The surface this antibody covers on a bacterial conjugal transfer protein has two parts: strands bearing nonpolar side chains and a glutamate, and loops rich in arginine.

Target sequence: MNNLYRIHCPVCRNKTRDRIREDTVLKNYPLYCPKCKQETLIKVKNLQITTITEPDTLDAEPMNL

Starting antibody Fv: VH: EVQLVQSGAEVKKPGESLKISCKGSGYTFTSYFIGWVRQMPGKGLEWMGIIYPRSGFTRYSPSFQGQVTISADKSITTAYLQWSSLKASDTAMYYCARKGRKSGERRYDLWGQGTLVTVSS VL: DIVMTQTPLSSPVTLGQPASISCRSSQSLVELDDEQMLSWLQQRPGQPPRLLIYEASNRASGVPDRFSGSGAGTDFTLKISRVEAEDVGVYYCMQNLGIPSTFGGGTKVEIK

In silico complex, binder last:
Amino acid sequence: MNNLYRIHCPVCRNKTRDRIREDTVLKNYPLYCPKCKQETLIKVKNLQITTITEPDTLDAEPMNL
Amino acid sequence: EVQLVQSGAEVKKPGESLKISCKGSGYTFTSYFIGWVRQMPGKGLEWMGIIYPRSGFTRYSPSFQGQVTISADKSITTAYLQWSSLKASDTAMYYCARKGRKSGERRYDLWGQGTLVTVSS
Amino acid sequence: DIVMTQTPLSSPVTLGQPASISCRSSQSLVELDDEQMLSWLQQRPGQPPRLLIYEASNRASGVPDRFSGSGAGTDFTLKISRVEAEDVGVYYCMQNLGIPSTFGGGTKVEIK
């Protein structure tokens, strides 16, 4: 699977510069929205994007690279 | 002055631990990623991994996952690269570089001077 | 991983003559609005890498205008219009679209 999916800002729904695959796992990633000009910390797994308020201290799960 | 200053050269034996540093100054350290790049003697550049010091987000190249640890202490604007058990094949020059997070700034525009690590019996 | 293929490996050039370096990526480096996530780095002998060109064609601050970048998608070129002695070194293309970031194998520019 080589499709890339654009992440949309969870605040204003504008497209961001970030793209993910189905197997992408991110923890504490600083998503920057060019419209809001704000940083939102997110967790990504199985194409599910969750906002977080505190950094996750667990080791990042390795991606299949 | 905006700069990344790395710790000095290291001479180590196989099996020893090591932690080298990259101190940023003259800019808002927590607003940029710090990446680490290896250059083995006479060879090209290899991207090792990246950290976002504000959140602790890290990502490693598959070649380096489990081989090194990247960390940062934002209170002293310093990123680190460390080994728990060095191998002779870790002999190389190591560079840190910063990368912007904003649209239009996603490039490595500032590089440290390098830290030479020599691992020999 | 995005594979970066750089040619030639070595470019011996007579002083004052042009040099041209090619970089090809295994997938398109286009981000939003035609942004090309391709940088060119210079590494002079004994020195750290230095950013020359970002987003395929923009010169970084302090970079002489004899350096120019072009290309889009998967094919990129760095040109030096008139090579000077200070331009000796190794040049790398680097993609910043994906994680991990990846480099070309490098091109050594030297005076013949």

Numbering runs sequentially along each chain. Antibody residues are marked heavy or light, and all others are the target's. At the start, heavy CDR-H2 covers the strands around P30 and E39, light CDR-L1 meets the loops at R6 and R17, and CDR-H3 spans both regions. Every structure and binding effect here comes from computation, not measurement.

## Round 1

Problem: What binding should we expect from heavy F57M, relative to the start?

Solution: Likely far weaker. Heavy F57 rests against target L26, N28, Y29 and P30, whereas the methionine variant cannot be placed reliably. This patch may need a flat, rigid ring.

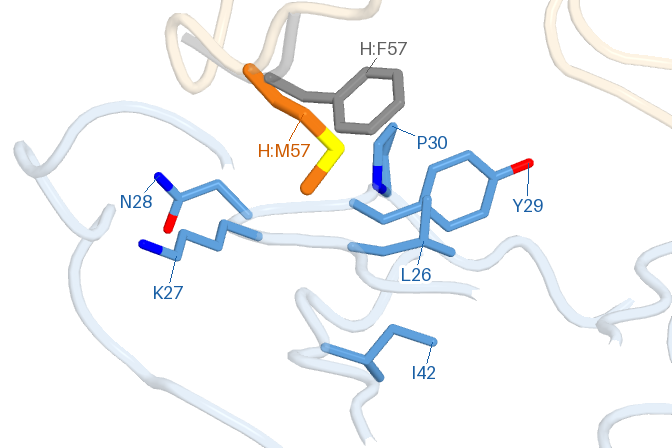
Heavy F57M overlaid on the starting pose near target L26 to P30, with the old side chain gray, the new orange and target residues blue. Only one of the repeated predictions is pictured each time, with dashes for its possible hydrogen bonds; the text follows the consensus of the predictions, so the two can differ.

## Round 2

Problem: Is heavy F57T a stronger binder than the start?

Solution: No, it is predicted to be much weaker. Again no dependable pose emerges. Threonine is probably too short and polar to cover the strand surface as phenylalanine does.

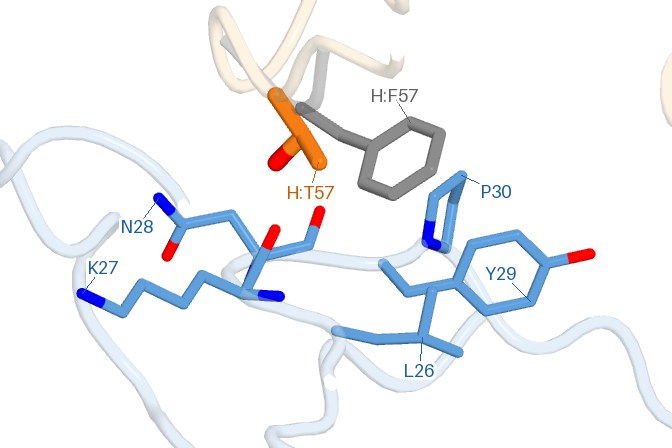
Heavy F57T overlaid on the starting pose near target L26 to P30.

## Round 3

Problem: Does binding get worse or better with heavy R101K + light I99L?

Solution: Better, the prediction says, and this becomes the current lead. In CDR-H3, lysine keeps arginine's salt bridge to target E39 and adds packing against P30 and Y32, although heavy S103 stops packing against R17. Light 99 makes no lasting contact before or after. Since the mutations arrive together, neither earns the credit alone.

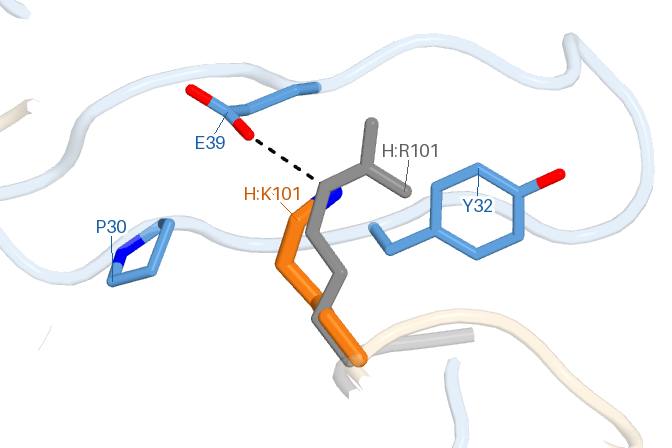
Heavy R101K with target P30, Y32 and E39.

## Round 4

Problem: Is light G98D worse at binding than the current lead?

Solution: No, it is predicted to be better, and we keep it. Glycine makes no steady contact from this CDR-L3 position. Aspartate forms a salt bridge with target R19, plausibly complementing these positively charged loops.

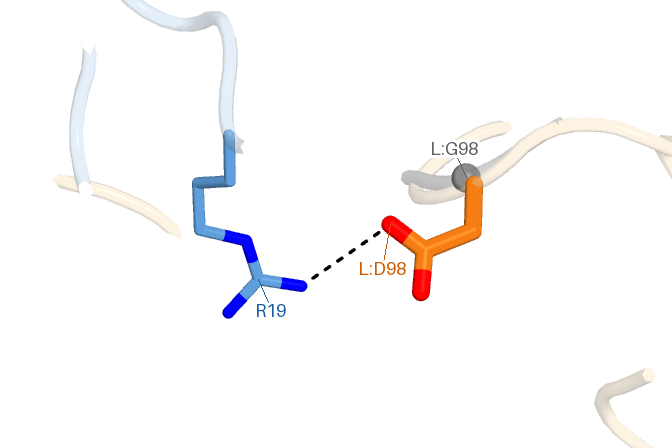
Light G98D with target R19.

## Round 5

Problem: After light E35Y, does the antibody attach better than before?

Solution: No, it is expected to attach less well. Tyrosine lies against target R17 but gives up glutamate's salt bridge to it, and light D33 loses its own bridge too. Packing apparently cannot replace that charge pairing.

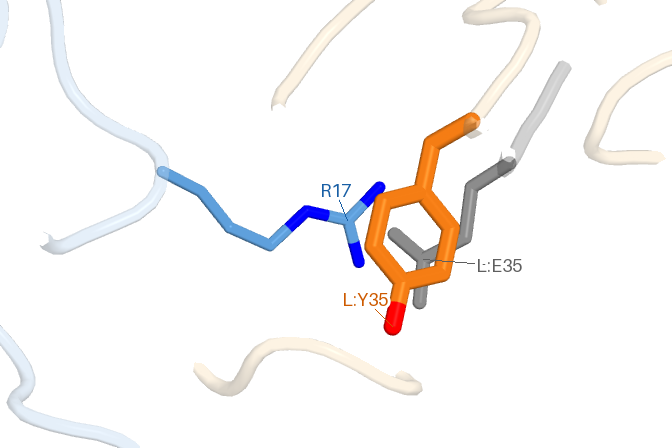
Light E35Y with target R17.

## Round 6

Problem: How should light L97W compare with the current lead?

Solution: Predicted binding improves greatly, making this the new lead. Leucine touches only target R19; tryptophan also reaches L4 and adds a backbone hydrogen bond to R19. Around it, light D98 moves its salt bridge from R19 to R21, light E31 pairs with R19, and heavy S103 again touches R17. The gain may reflect this whole rearrangement.

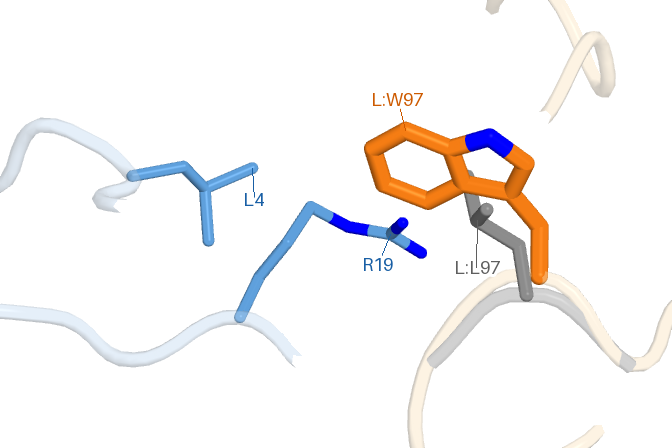
Light L97W with target L4 and R19.

## Round 7

Problem: Does light L32N make a stronger binder?

Solution: No, a far weaker one is predicted. This CDR-L1 leucine lies against target R6, K15 and R17. Asparagine hydrogen-bonds to R6 but packs only against R17. Light D33 loses its R17 salt bridge, while heavy R59 gains a hydrogen bond to the V25 backbone. Leucine probably suits the hydrocarbon stems of these basic residues.

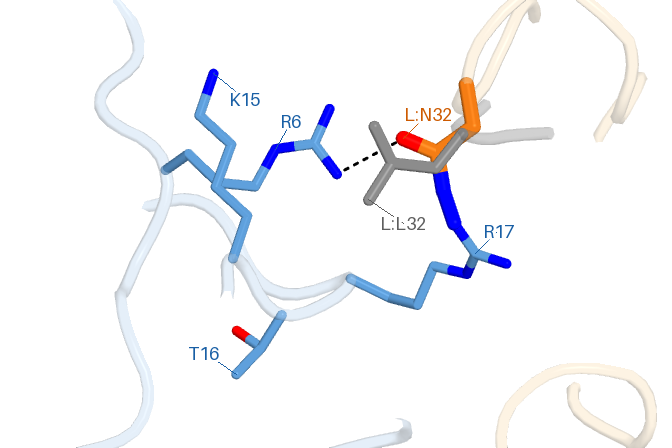
Light L32N with target R6, K15, T16 and R17.

## Round 8

Problem: Is binding worse or better with heavy S55R?

Solution: Much worse, by prediction. Serine hydrogen-bonds to the target N28 backbone and nestles against N28 and L41. Arginine keeps that packing and gains a salt bridge to E54, but loses the hydrogen bond. A small polar residue seems to fit better here.

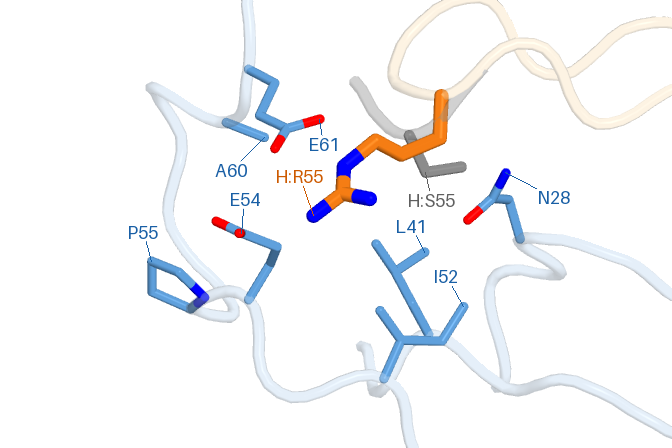
Heavy S55R with target N28, L41 and E54.

## Round 9

Problem: Does light W97F bind worse than the current lead?

Solution: No, the two are modelled as roughly equivalent, and tryptophan stays. Phenylalanine loses target L4 but retains the packing and backbone hydrogen bond with R19, while heavy R106 gains a hydrogen bond to the R17 backbone. An aromatic ring beside R19 may matter more than reaching L4.

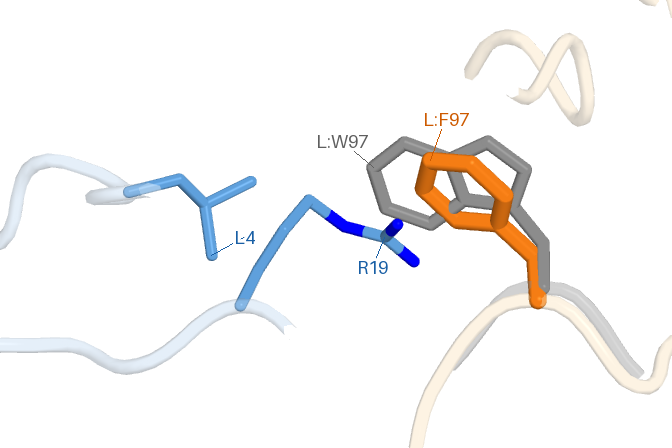
Light W97F with target L4 and R19.

## Round 10

Problem: Does the antibody hold on better after light L32Y?

Solution: No, its predicted hold is weaker. Tyrosine still touches target R6, K15 and R17 and adds a hydrogen bond to the K15 backbone. Heavy R59 bonds to the V25 backbone, while heavy S103 leaves R17. These contacts do not clearly explain the decline.

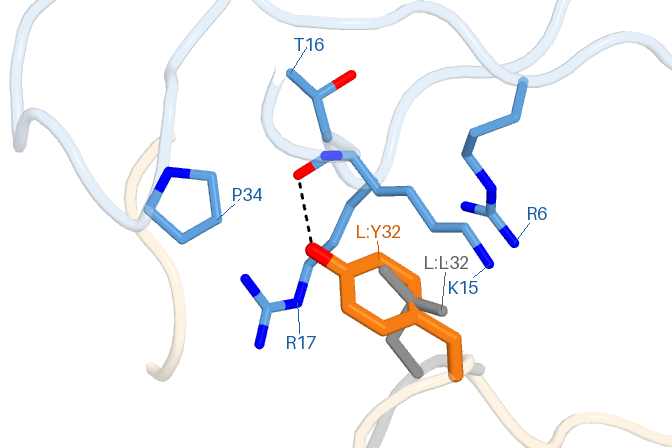
Light L32Y with target R6, K15, R17 and P34.

## Round 11

Problem: What should heavy R54K + light L32E do to the current lead?

Solution: Binding is expected to suffer. Lysine preserves the salt bridge from heavy 54 to target E39. Glutamate still touches R17 but trades leucine's packing against R6 and K15 for salt bridges. Heavy R59 and heavy R106 gain hydrogen bonds to the target backbone. Losing leucine is a plausible cause, though the mutations are not separated.

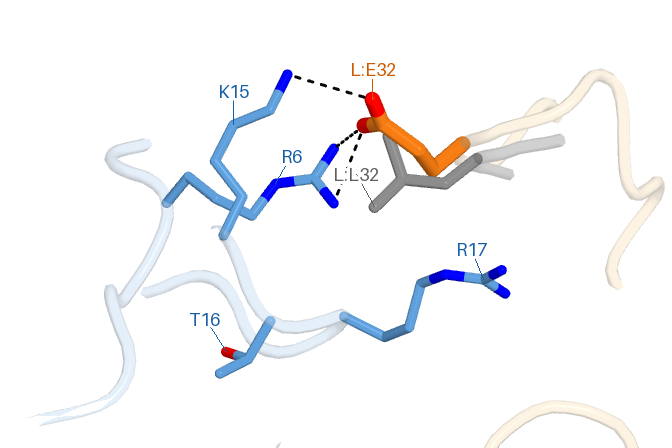
Light L32E with target R6, K15, T16 and R17.

## Round 12

Problem: Is heavy Y52N + heavy K101R a stronger binder?

Solution: No, it is computed to be far weaker, with no trustworthy pose. In the lead, both residues touch target P30 and E39, and heavy Y52 hydrogen-bonds to E39. Because the starting design accommodates heavy R101, suspicion falls on losing the tyrosine, without proof.

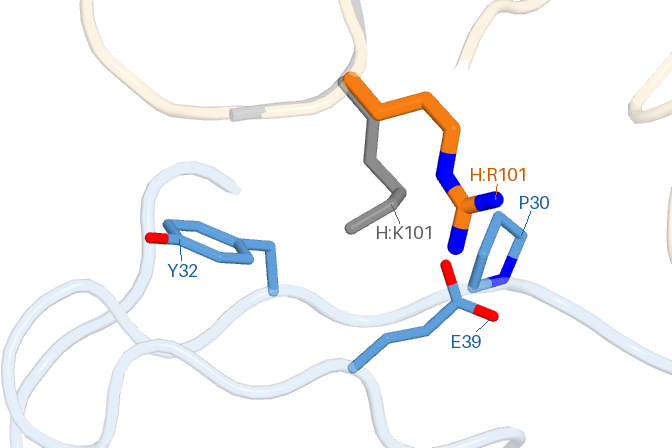
Heavy K101R overlaid on the lead's pose near target P30, Y32 and E39.

## Round 13

Problem: Does heavy K99R + heavy K101R worsen or improve binding?

Solution: Neither, the prediction suggests, so the lead stands. Heavy 99 has no steady target contact either way. Heavy R101 keeps the E39 salt bridge but loses lysine's packing, while heavy R106 gains a hydrogen bond to the R17 backbone. That packing therefore looks dispensable here.

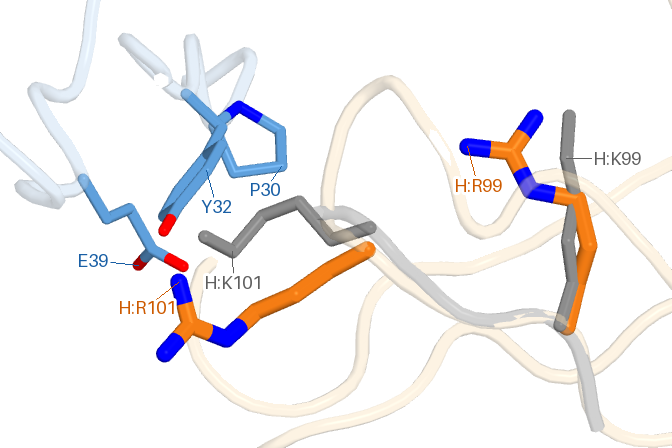
Heavy K99R + heavy K101R with target P30, Y32 and E39.

## Round 14

Problem: Is light L32D a poorer binder than the current lead?

Solution: Yes, it is predicted to be worse. Aspartate forms salt bridges with target R6 and R17, but leucine's packing disappears, as does the backbone hydrogen bond from light W97 to R19. Matching charge seems insufficient at this position.

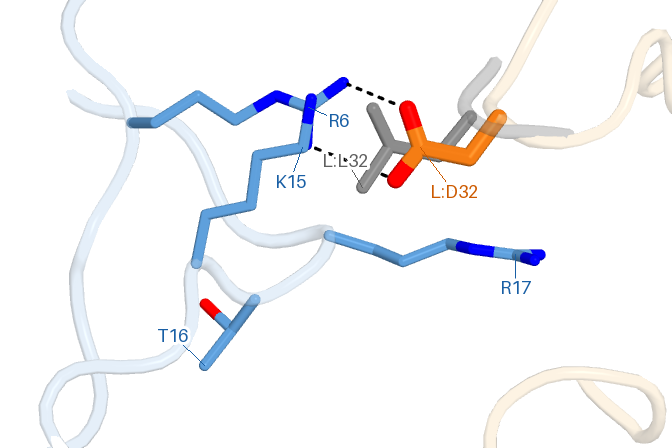
Light L32D with target R6, K15, T16 and R17.

## Round 15

Problem: After heavy R59H, does the antibody attach better?

Solution: No, modelled binding is about as before, and arginine stays. It only grazes target T24 and L26, and histidine makes no lasting contact, so there is presumably little to lose.

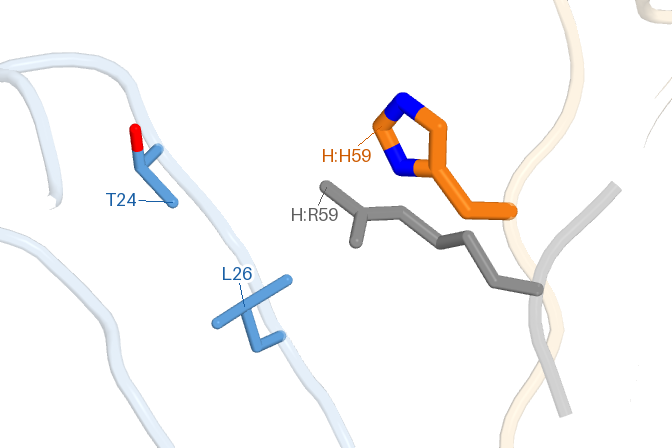
Heavy R59H with target T24 and L26.

## Round 16

Problem: What do we expect from heavy S55N + heavy F57Y against the current lead?

Solution: Predicted binding is severely impaired. Asparagine keeps the hydrogen bond to the target N28 backbone but loses serine's packing against N28 and L41. Tyrosine touches the same residues as phenylalanine, yet the antibody shifts on the target. This site may tolerate little extra bulk, though either mutation could be responsible.

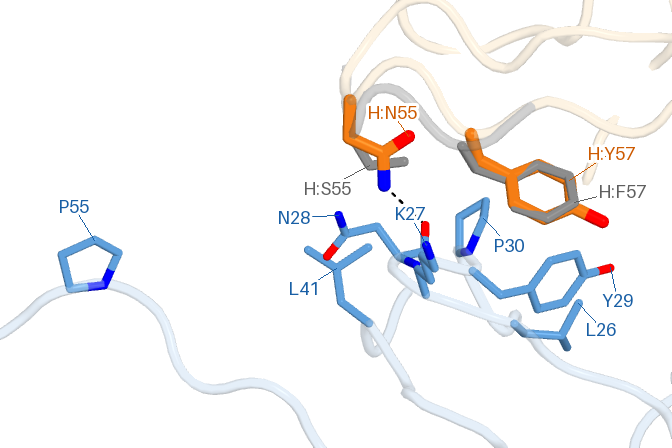
Heavy S55N + heavy F57Y with target L26 to P30 and L41.

## Round 17

Problem: Is heavy G56Q a stronger binder?

Solution: No, it is expected to bind about as well, and glycine stays. Although both its neighbours engage the strands, this position makes no steady target contact with either residue, which may explain its tolerance.

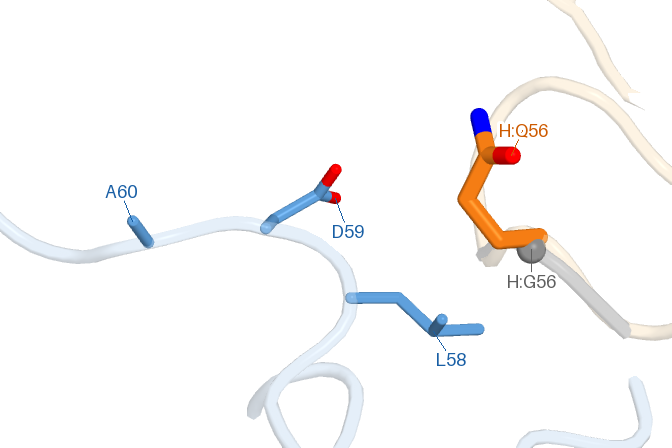
Heavy G56Q with target L58, D59 and A60.

## What the target wants

The best design carries heavy R101K + light L97W + light G98D + light I99L and is predicted to bind far better than the start, with a confidently modelled interface.

Final antibody Fv: VH: EVQLVQSGAEVKKPGESLKISCKGSGYTFTSYFIGWVRQMPGKGLEWMGIIYPRSGFTRYSPSFQGQVTISADKSITTAYLQWSSLKASDTAMYYCARKGKKSGERRYDLWGQGTLVTVSS VL: DIVMTQTPLSSPVTLGQPASISCRSSQSLVELDDEQMLSWLQQRPGQPPRLLIYEASNRASGVPDRFSGSGAGTDFTLKISRVEAEDVGVYYCMQNWDLPSTFGGGTKVEIK

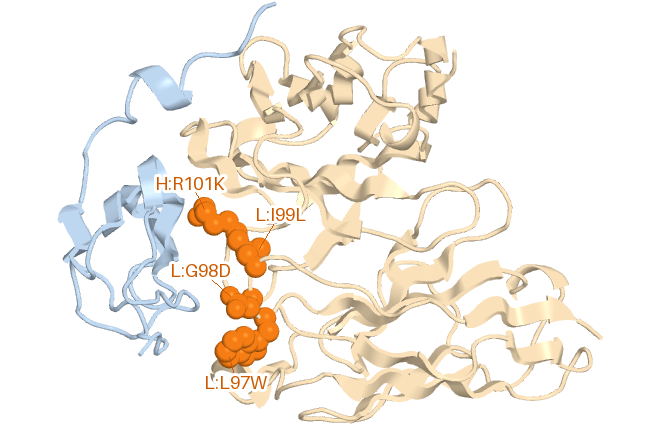
The final complex, with the target pale blue, the antibody pale orange and side chains that differ from the start as orange spheres.

On the target's strands, the predictions favor phenylalanine at heavy 57 over L26 to P30, a small serine at heavy 55 beside N28, and probably tyrosine at heavy 52. Basic residues at heavy 54 and heavy 101 pair with target E39.

On the loops, they favor an aromatic ring at light 97 against R19, acidic residues at light 35 and light 98 facing arginines, and leucine at light 32 against R6, K15 and R17.

They argue against removing the ring at heavy 57, enlarging heavy 55, or exchanging the charge at light 35 for a ring. They also disfavor polar, acidic or bulky aromatic replacements at light 32: even among positive charges, a nonpolar side chain can suit a position better than new salt bridges.